Reshaping a nanobody against a bacterial SCP2 domain

The target is a bacterial SCP2 domain-containing protein. The site is a helical patch with exposed leucine and phenylalanine side chains, bordered by a polar loop and nearby strands.

Target sequence: MIADIFASLDQHFQPQALQKPQSYYFSIDDQKKTVLLSPEGCRVEEGKTLENADCVCKTSAEFFLKVWNDCYQPSLSDFLTGRIKSNNPDMLKLFLRAFSK

Starting nanobody: QVQLQESGGGLVMTGGSLRLSCAVSGRTSDLYAMAWFRQAPGKEREFVSGMLGNFDSGYSADSVKDRFTISRDKTKNTVYLQMNSLKPEDTAVYYCAAAKDYYGGNLLKAEEYDYWGQGTQVTVSS

Structure prediction before any mutation:
């Protein structure tokens, strides 16, 4: 389910949402994914392939699927309580927009 | 590297209002979250209200969410706590706190915060 989402990301990527390359690291329970977004495309790599991704996101599979499948927008309390963690919540918003979420 | 200075505490009657201020100085661009905590005698510090650096609104604990609102003025590097409909059980020392990155766990917990002010006393009398 998580793996299927990330395997198909390049098919839904909207490069017009970006002005420069951006790197993401997702830690979703036992799923670790590095995503490289640029105006030229979207690349997904298994595991942590960059030392310092621009945006790091840690959450549960349940919460990620709620955001991805049910159009739930993470709230301030979700970040404060740690249901979802990120060094850059604004870049997470941009990520979601780049995939129409 | 970051200094926090609270002000605005004092004595107020039940039902009254106060606005606490927290002046933030130093390397403020590195701060991820700001929060207010309070500590009554014999109790642990408890979360009151908090916000992330990229949000314009805050989150308040259930016990105060209808009465207390956190806000900030980015031009003055100041965070506020508006306290309305005050009750004697709100009597406490109020602390401003800041976390420098997202790294920690649950930001409702005081141990996740890196910088602390000295506190300002709020006393609510009947």
């Amino acid at each position: 389910m998580i793996a299927d989402i990330f395997a198909s990301l390049d098919q839904h990527f909207q490069p017009q949402a970006l002005q420069k390359p951006q790197s993401y690291y997702f830690s979703i329970d036992d799923q670790k994914k590095t995503v490289l977004l640029s105006p030229e495309g979207c690349r997904v790599e298994e595991g942590k392939t960059l030392e310092n991704a621009d945006c790091v996101c840690k959450t549960s599979a349940e919460f990620f699927l709620k955001v991805w499948n049910d159009c739930y927008q993470p709230s301030l309390s979700d970040f404060l309580t740690g249901r979802i963690k990120s060094n850059n919540p604004d870049m997470l918003k941009l990520f979601l927009r780049a995939f129409s979420k | 590297q970051v200094q926090l200075q609270e002000s605005g505490g004092g004595l107020v009657m039940t039902g009254g209002s106060l606005r606490l201020s927290c002046a933030v100085s130093g390397r403020t661009s590195d701060l991820y979250a700001m929060a207010w905590f309070r500590q009554a005698p014999g109790k642990e510090r408890e979360f009151v209200s908090g916000m992330l650096g990229n949000f314009d609104s805050g989150y308040s604990a259930d016990s105060v969410k209808d009465r207390f609102t956190i806000s900030r003025d980015k031009t003055k590097n100041t965070v506020y706590l508006q306290m309305n409909s005050l009750k004697p059980e709100d009597t406490a020392v109020y602390y401003c706190a800041a976390a420098k990155d997202y790294y920690g766990g649950n930001l409702l917990k005081a141990e996740e915060y890196d910088y602390w002010g000295q506190g300002t006393q709020v006393t609510v009398s009947s």

All structures and binding effects here are computed, and would need experiments to confirm them. Numbering is sequential along each chain, with no antibody scheme, and mutations are always in the binder.

At the start, the binder's CDR2 covers target L76, F79 and L80 with L52, F55 and Y59. CDR1's Y32 hydrogen-bonds to the backbone of target S86, and CDR3 reaches from target T81 to the K85–N87 loop. Each round mutates the running best.

Does L52I tend to improve or spoil binding? Prediction: it seems to do neither. Either side chain at this CDR2 position rests against target L76, F79 and L80, as suits two greasy residues of equal size. The starting design stays.

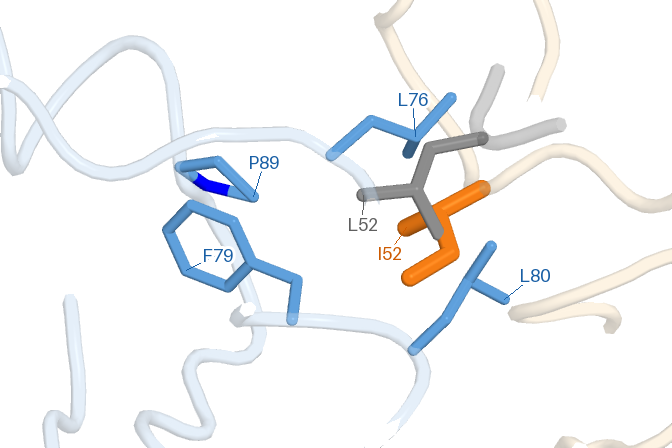
L52I beside target L76, F79, L80 and P89, with the old side chain gray, the new one orange and the target's residues blue. The close-ups each come from a single predicted structure, whose polar contacts are dashed; only those that persist from model to model count as bonds in the text.

Should L52I/N54S count as a gain-of-binding variant? Prediction: yes, it gains binding. Binder N54 touches target P89 and hydrogen-bonds to D90, while serine keeps only P89. Since L52I alone is neutral, N54S probably supplies the gain, though the contacts don't show why. Both mutations carry forward.

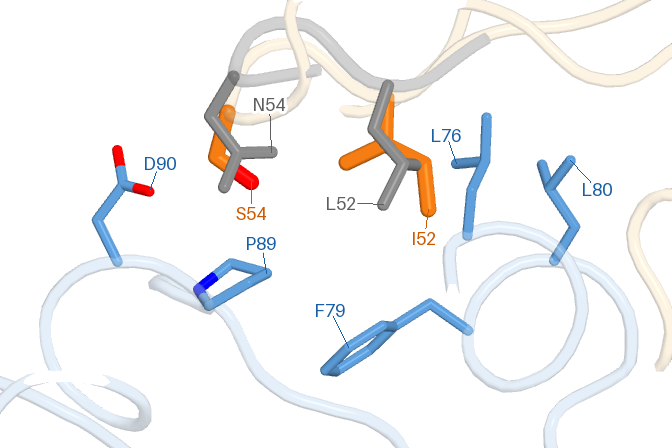
L52I/N54S with target L76, F79, L80, P89 and D90.

Is G50T/S57N bad news for binding? Prediction: yes, very bad news. Binder G50 grazes target L76 and L80, and binder S57 grazes L76. With the larger residues, the complex cannot be placed reliably. Crowding is plausible, but either mutation could be responsible.

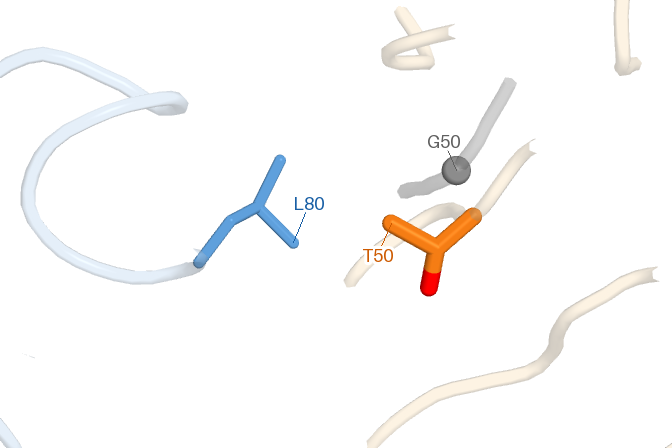
G50T next to target L80.

Is Y102P better, worse or a tie? Prediction: better. This CDR3 tyrosine lies across target V56, K85, S86 and N87. Proline touches only N87, but the binder's neighboring Y103 now meets target V56, K58 and S86. Proline may brace the loop while making room for that ring. Y102P joins the running best.

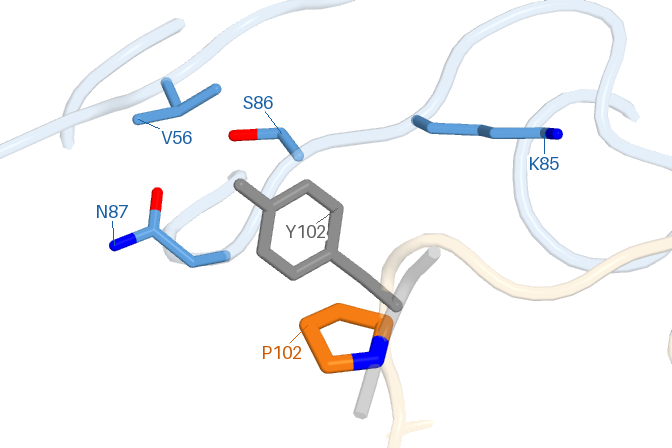
Y102P with target V56, K85, S86 and N87.

Where does G104D land relative to the running best? Prediction: far below it. The CDR3 glycine's backbone hydrogen bond to target K85 gives way to a faint touch, although binder Y103 picks up contact with K85. The loop may need a glycine's flexibility in this stretch.

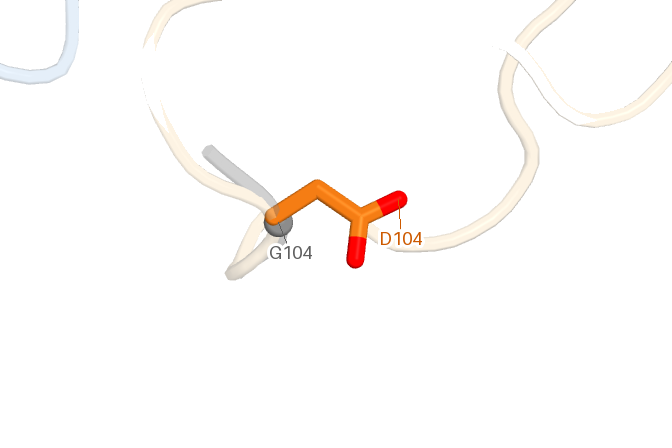
G104D, with no target residue near enough to be drawn.

How's binding affected by S29F/S57G/N106S? Prediction: positively. Position 29 in CDR1 has no lasting target contact either way, 57 in CDR2 still grazes target L76, and 106 in CDR3 still meets target T81. Binder F55 adds contact with target P89. No single mutation can be credited, and all three carry forward.

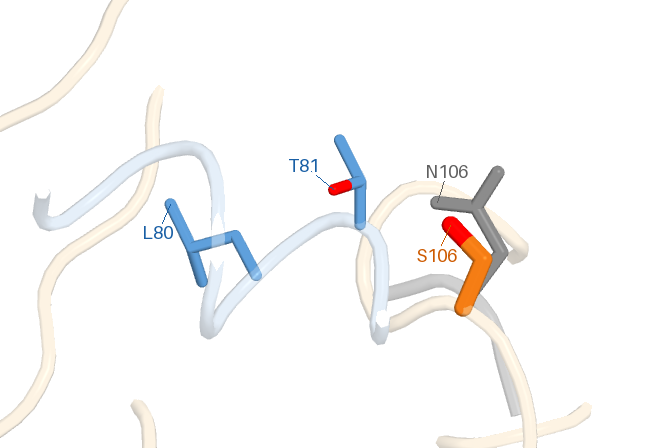
N106S beside target L80 and T81.

Does Y103G/G104D/K109G tend to help or hurt binding? Prediction: neither, apparently. Binder 103 gives up target V56, K58, S86 and N87, binder 104 loses its bond to K85, and 109 has no steady contact before or after. However, the backbones of binder P102 and G105 now bond to target K85, and Y32 reaches N87. A glycine at 103 may let the loop rearrange. The running best stays.

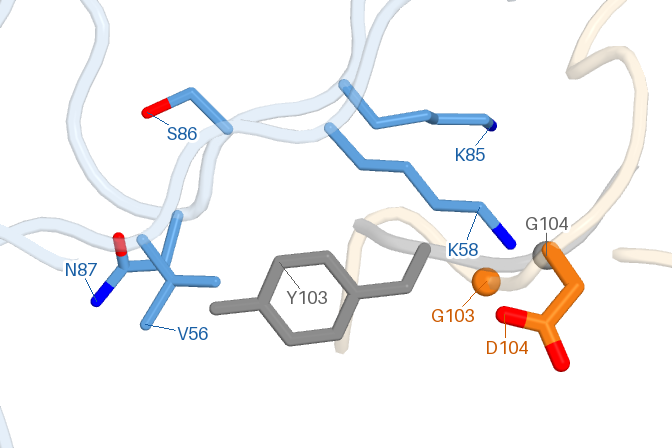
Y103G/G104D with target V56, K58, K85, S86 and N87.

Is Y103Q/L107E/L108V a gain-of-binding variant? Prediction: no, it loses heavily, and no dependable binding position emerges. Besides replacing the tyrosine, it changes binder L107, which meets target L80 through both packing and a backbone hydrogen bond, and L108, which rests on target T81. A charge beside greasy L80 is a likely problem, but it is not tested alone.

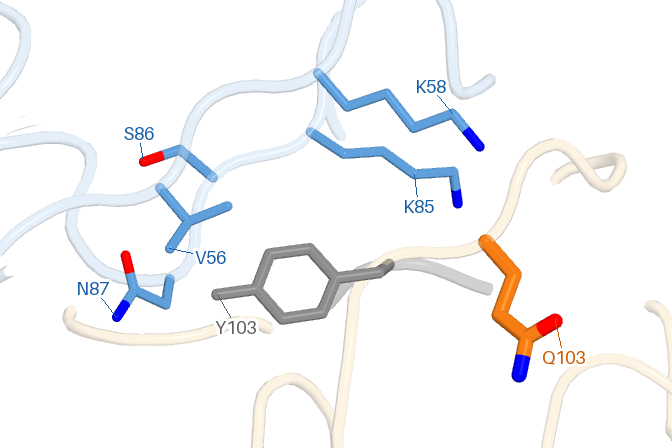
Y103Q with target V56, K58, K85, S86 and N87.

Is G104D alone bad news for the current running best? Prediction: yes, very. This time the aspartate keeps the backbone bond to target K85 and forms a salt bridge with K58. Binder S106 also bonds to the backbone of target L80, while Y103 loses N87. The contacts look attractive and don't explain the drop. Strain in the loop might.

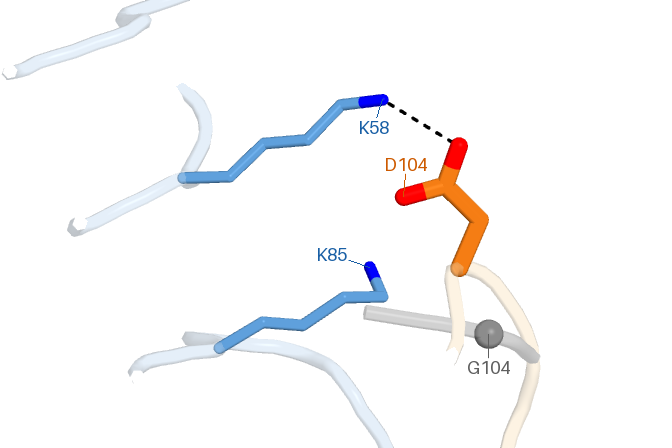
G104D with target K58 and K85.

Better, worse or tie for I52L/P102W/Y103S? Prediction: much worse. Binder L52 keeps the same partners, and W102 spreads over target V56, K85, S86 and N87. But S103 holds no steady contact, and binder S106 lets go of target T81. Since the swap at 52 was neutral earlier, the CDR3 pair is the likelier cause.

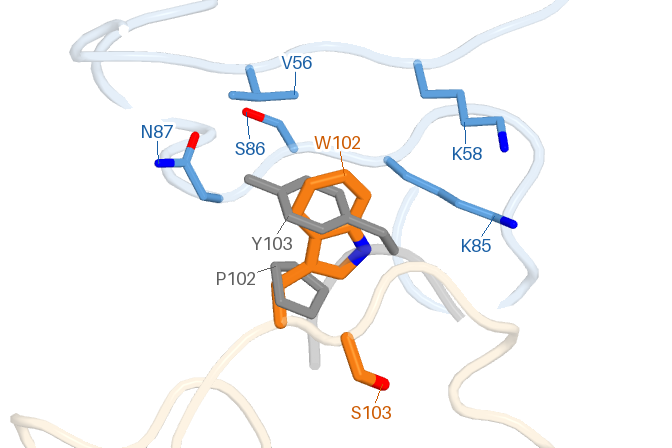
P102W/Y103S with target V56, K58, K85, S86 and N87.

Where does G57S/Y59Q/Y103E land against the running best? Prediction: well below it. Binder 57 still grazes target L76, but Q59 loses the tyrosine's contact with target L80, and binder F55 loses S75. E103 only brushes target V56, K58 and K85, despite its complementary charge. Trading two rings for polar side chains probably costs packing, in unknown shares.

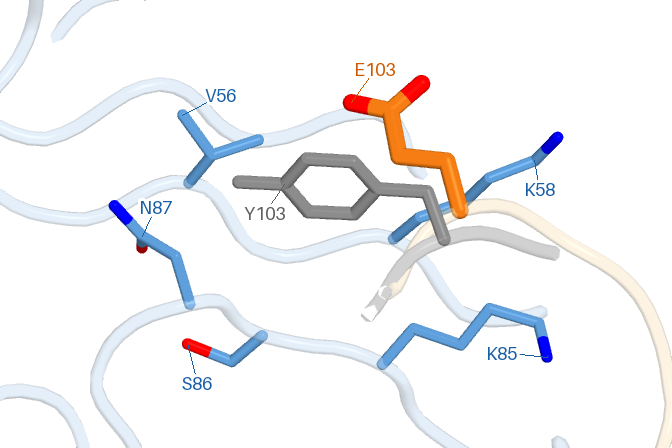
Y103E with target V56, K58, K85, S86 and N87.

How's binding affected by Y103G alone? Prediction: it isn't, really. The ring's contacts vanish, and binder G104 loses its bond to target K85. Instead, the backbones of binder P102, G103 and G105 bond to K85, and Y32 meets target N87. Backbone bonding seems to compensate for the ring. The running best keeps Y103.

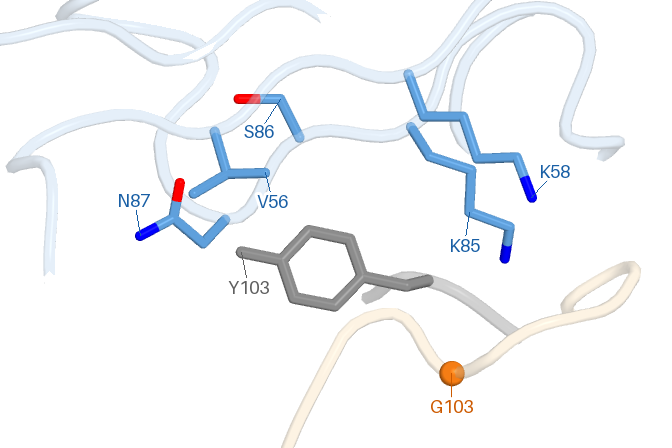
Y103G with target V56, K58, K85, S86 and N87.

Does I52V/Y103L/S106D tend to improve or spoil binding? Prediction: it spoils it badly. The shorter binder V52 no longer reaches target F79. L103 keeps target V56 and S86 and adds K85, but loses K58 and N87, while D106 puts a charge against target T81. Any of these could contribute.

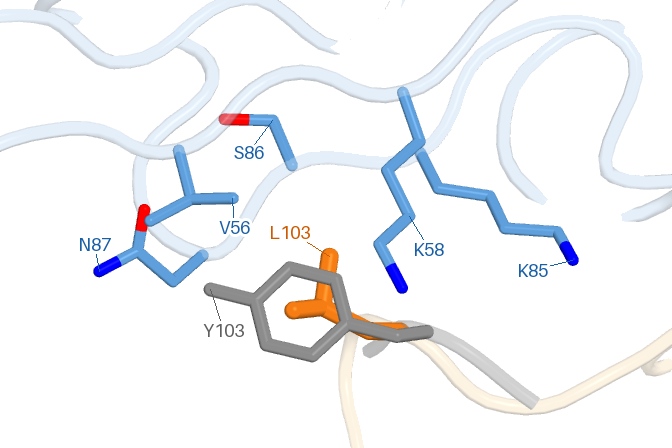
Y103L with target V56, K58, K85, S86 and N87.

Should G53S/G104D be considered a gain of binding? Prediction: no, it is a large loss. Position 53 in CDR2 has no steady target contact either way. D104 again pairs with target K58 and bonds to K85, but binder Y103 comes away from V56, K58 and S86. G104D fares poorly alone, so it may be enough to explain this.

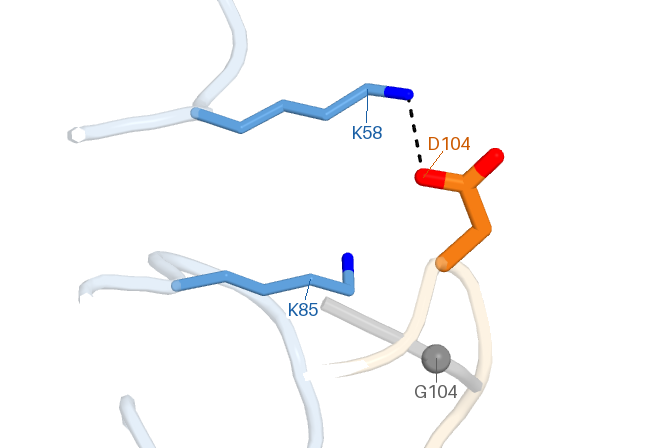
G104D with target K58 and K85.

Is D30S/G104D bad news for binding? Prediction: yes, seriously so. Neither residue at CDR1 position 30 holds on to the target. D104 makes the same salt bridge and backbone bond, while binder Y103 loses target K58, S86 and N87. Aspartate seems to sit badly beside this tyrosine, having been tolerated only in the variant with G103 and G109.

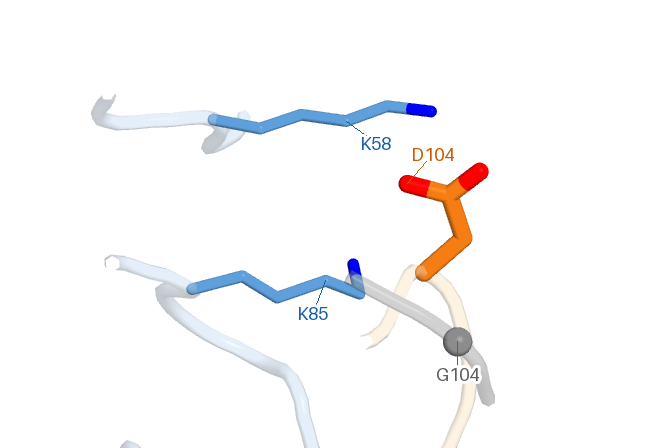
G104D beside target K58 and K85.

Is P102F/Y103S better, worse or a tie? Prediction: far worse. Binder F102 covers target K85, S86 and N87, and Y32 gains N87, but S103 again has no stable partner. Since Y103G is neutral, losing the tyrosine is not the whole explanation. Losing proline may matter, or serine may be unable to bend as glycine does.

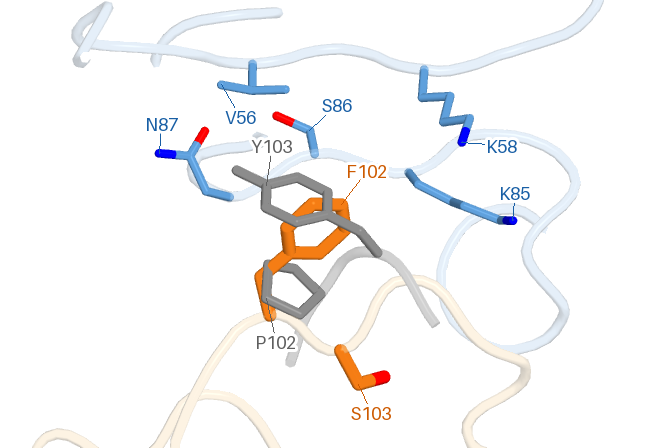
P102F/Y103S with target V56, K58, K85, S86 and N87.

Where does S54R/S106T land relative to the running best? Prediction: far below it. Binder R54 keeps target P89 and adds packing and a hydrogen bond with N88. T106 stays on target T81 and bonds to the backbone at L80 and T81. These added contacts don't account for the loss, and neither mutation can be singled out.

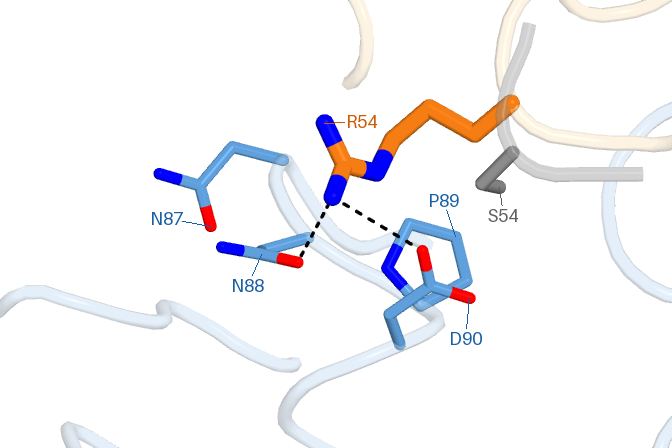
S54R with target N87, N88, P89 and D90.

The overall best is the round six design, S29F/L52I/N54S/S57G/Y102P/N106S. It is predicted to bind far better than the start, with moderate confidence in its modelled interface.

Final nanobody: QVQLQESGGGLVMTGGSLRLSCAVSGRTFDLYAMAWFRQAPGKEREFVSGMIGSFDGGYSADSVKDRFTISRDKTKNTVYLQMNSLKPEDTAVYYCAAAKDPYGGSLLKAEEYDYWGQGTQVTVSS

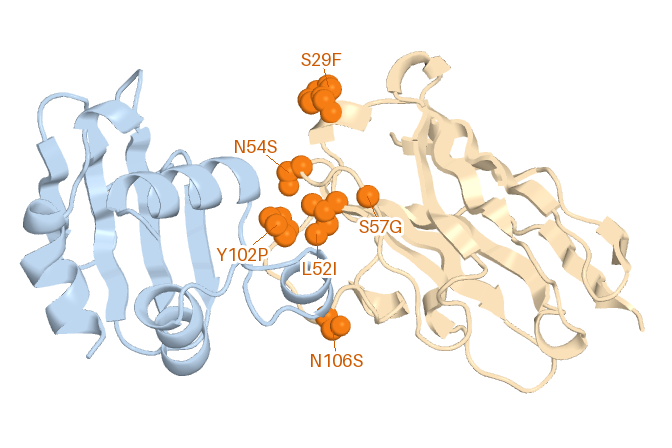
The final complex, with the target pale blue, the binder pale orange and the side chains that differ from the start as orange spheres.

The predictions favor a hydrophobic cover over target L76, F79 and L80: isoleucine or leucine at binder 52, with rings at 55 and 59. They favor serine at 54, beside target P89. The best design also has small residues at 50, 57 and 106 and keeps L107 and L108 against target L80 and T81, though these positions were only changed in groups.

Along the target's K85–N87 loop, they favor proline at binder 102, tyrosine or glycine at 103 and glycine at 104, with backbone bonding to target K85 and Y32 bonded to S86. They disfavor aspartate at 104 beside Y103, even when it forms a salt bridge, and a large ring at 102 paired with serine at 103. Extra polar contacts alone are no guarantee of better predicted binding here.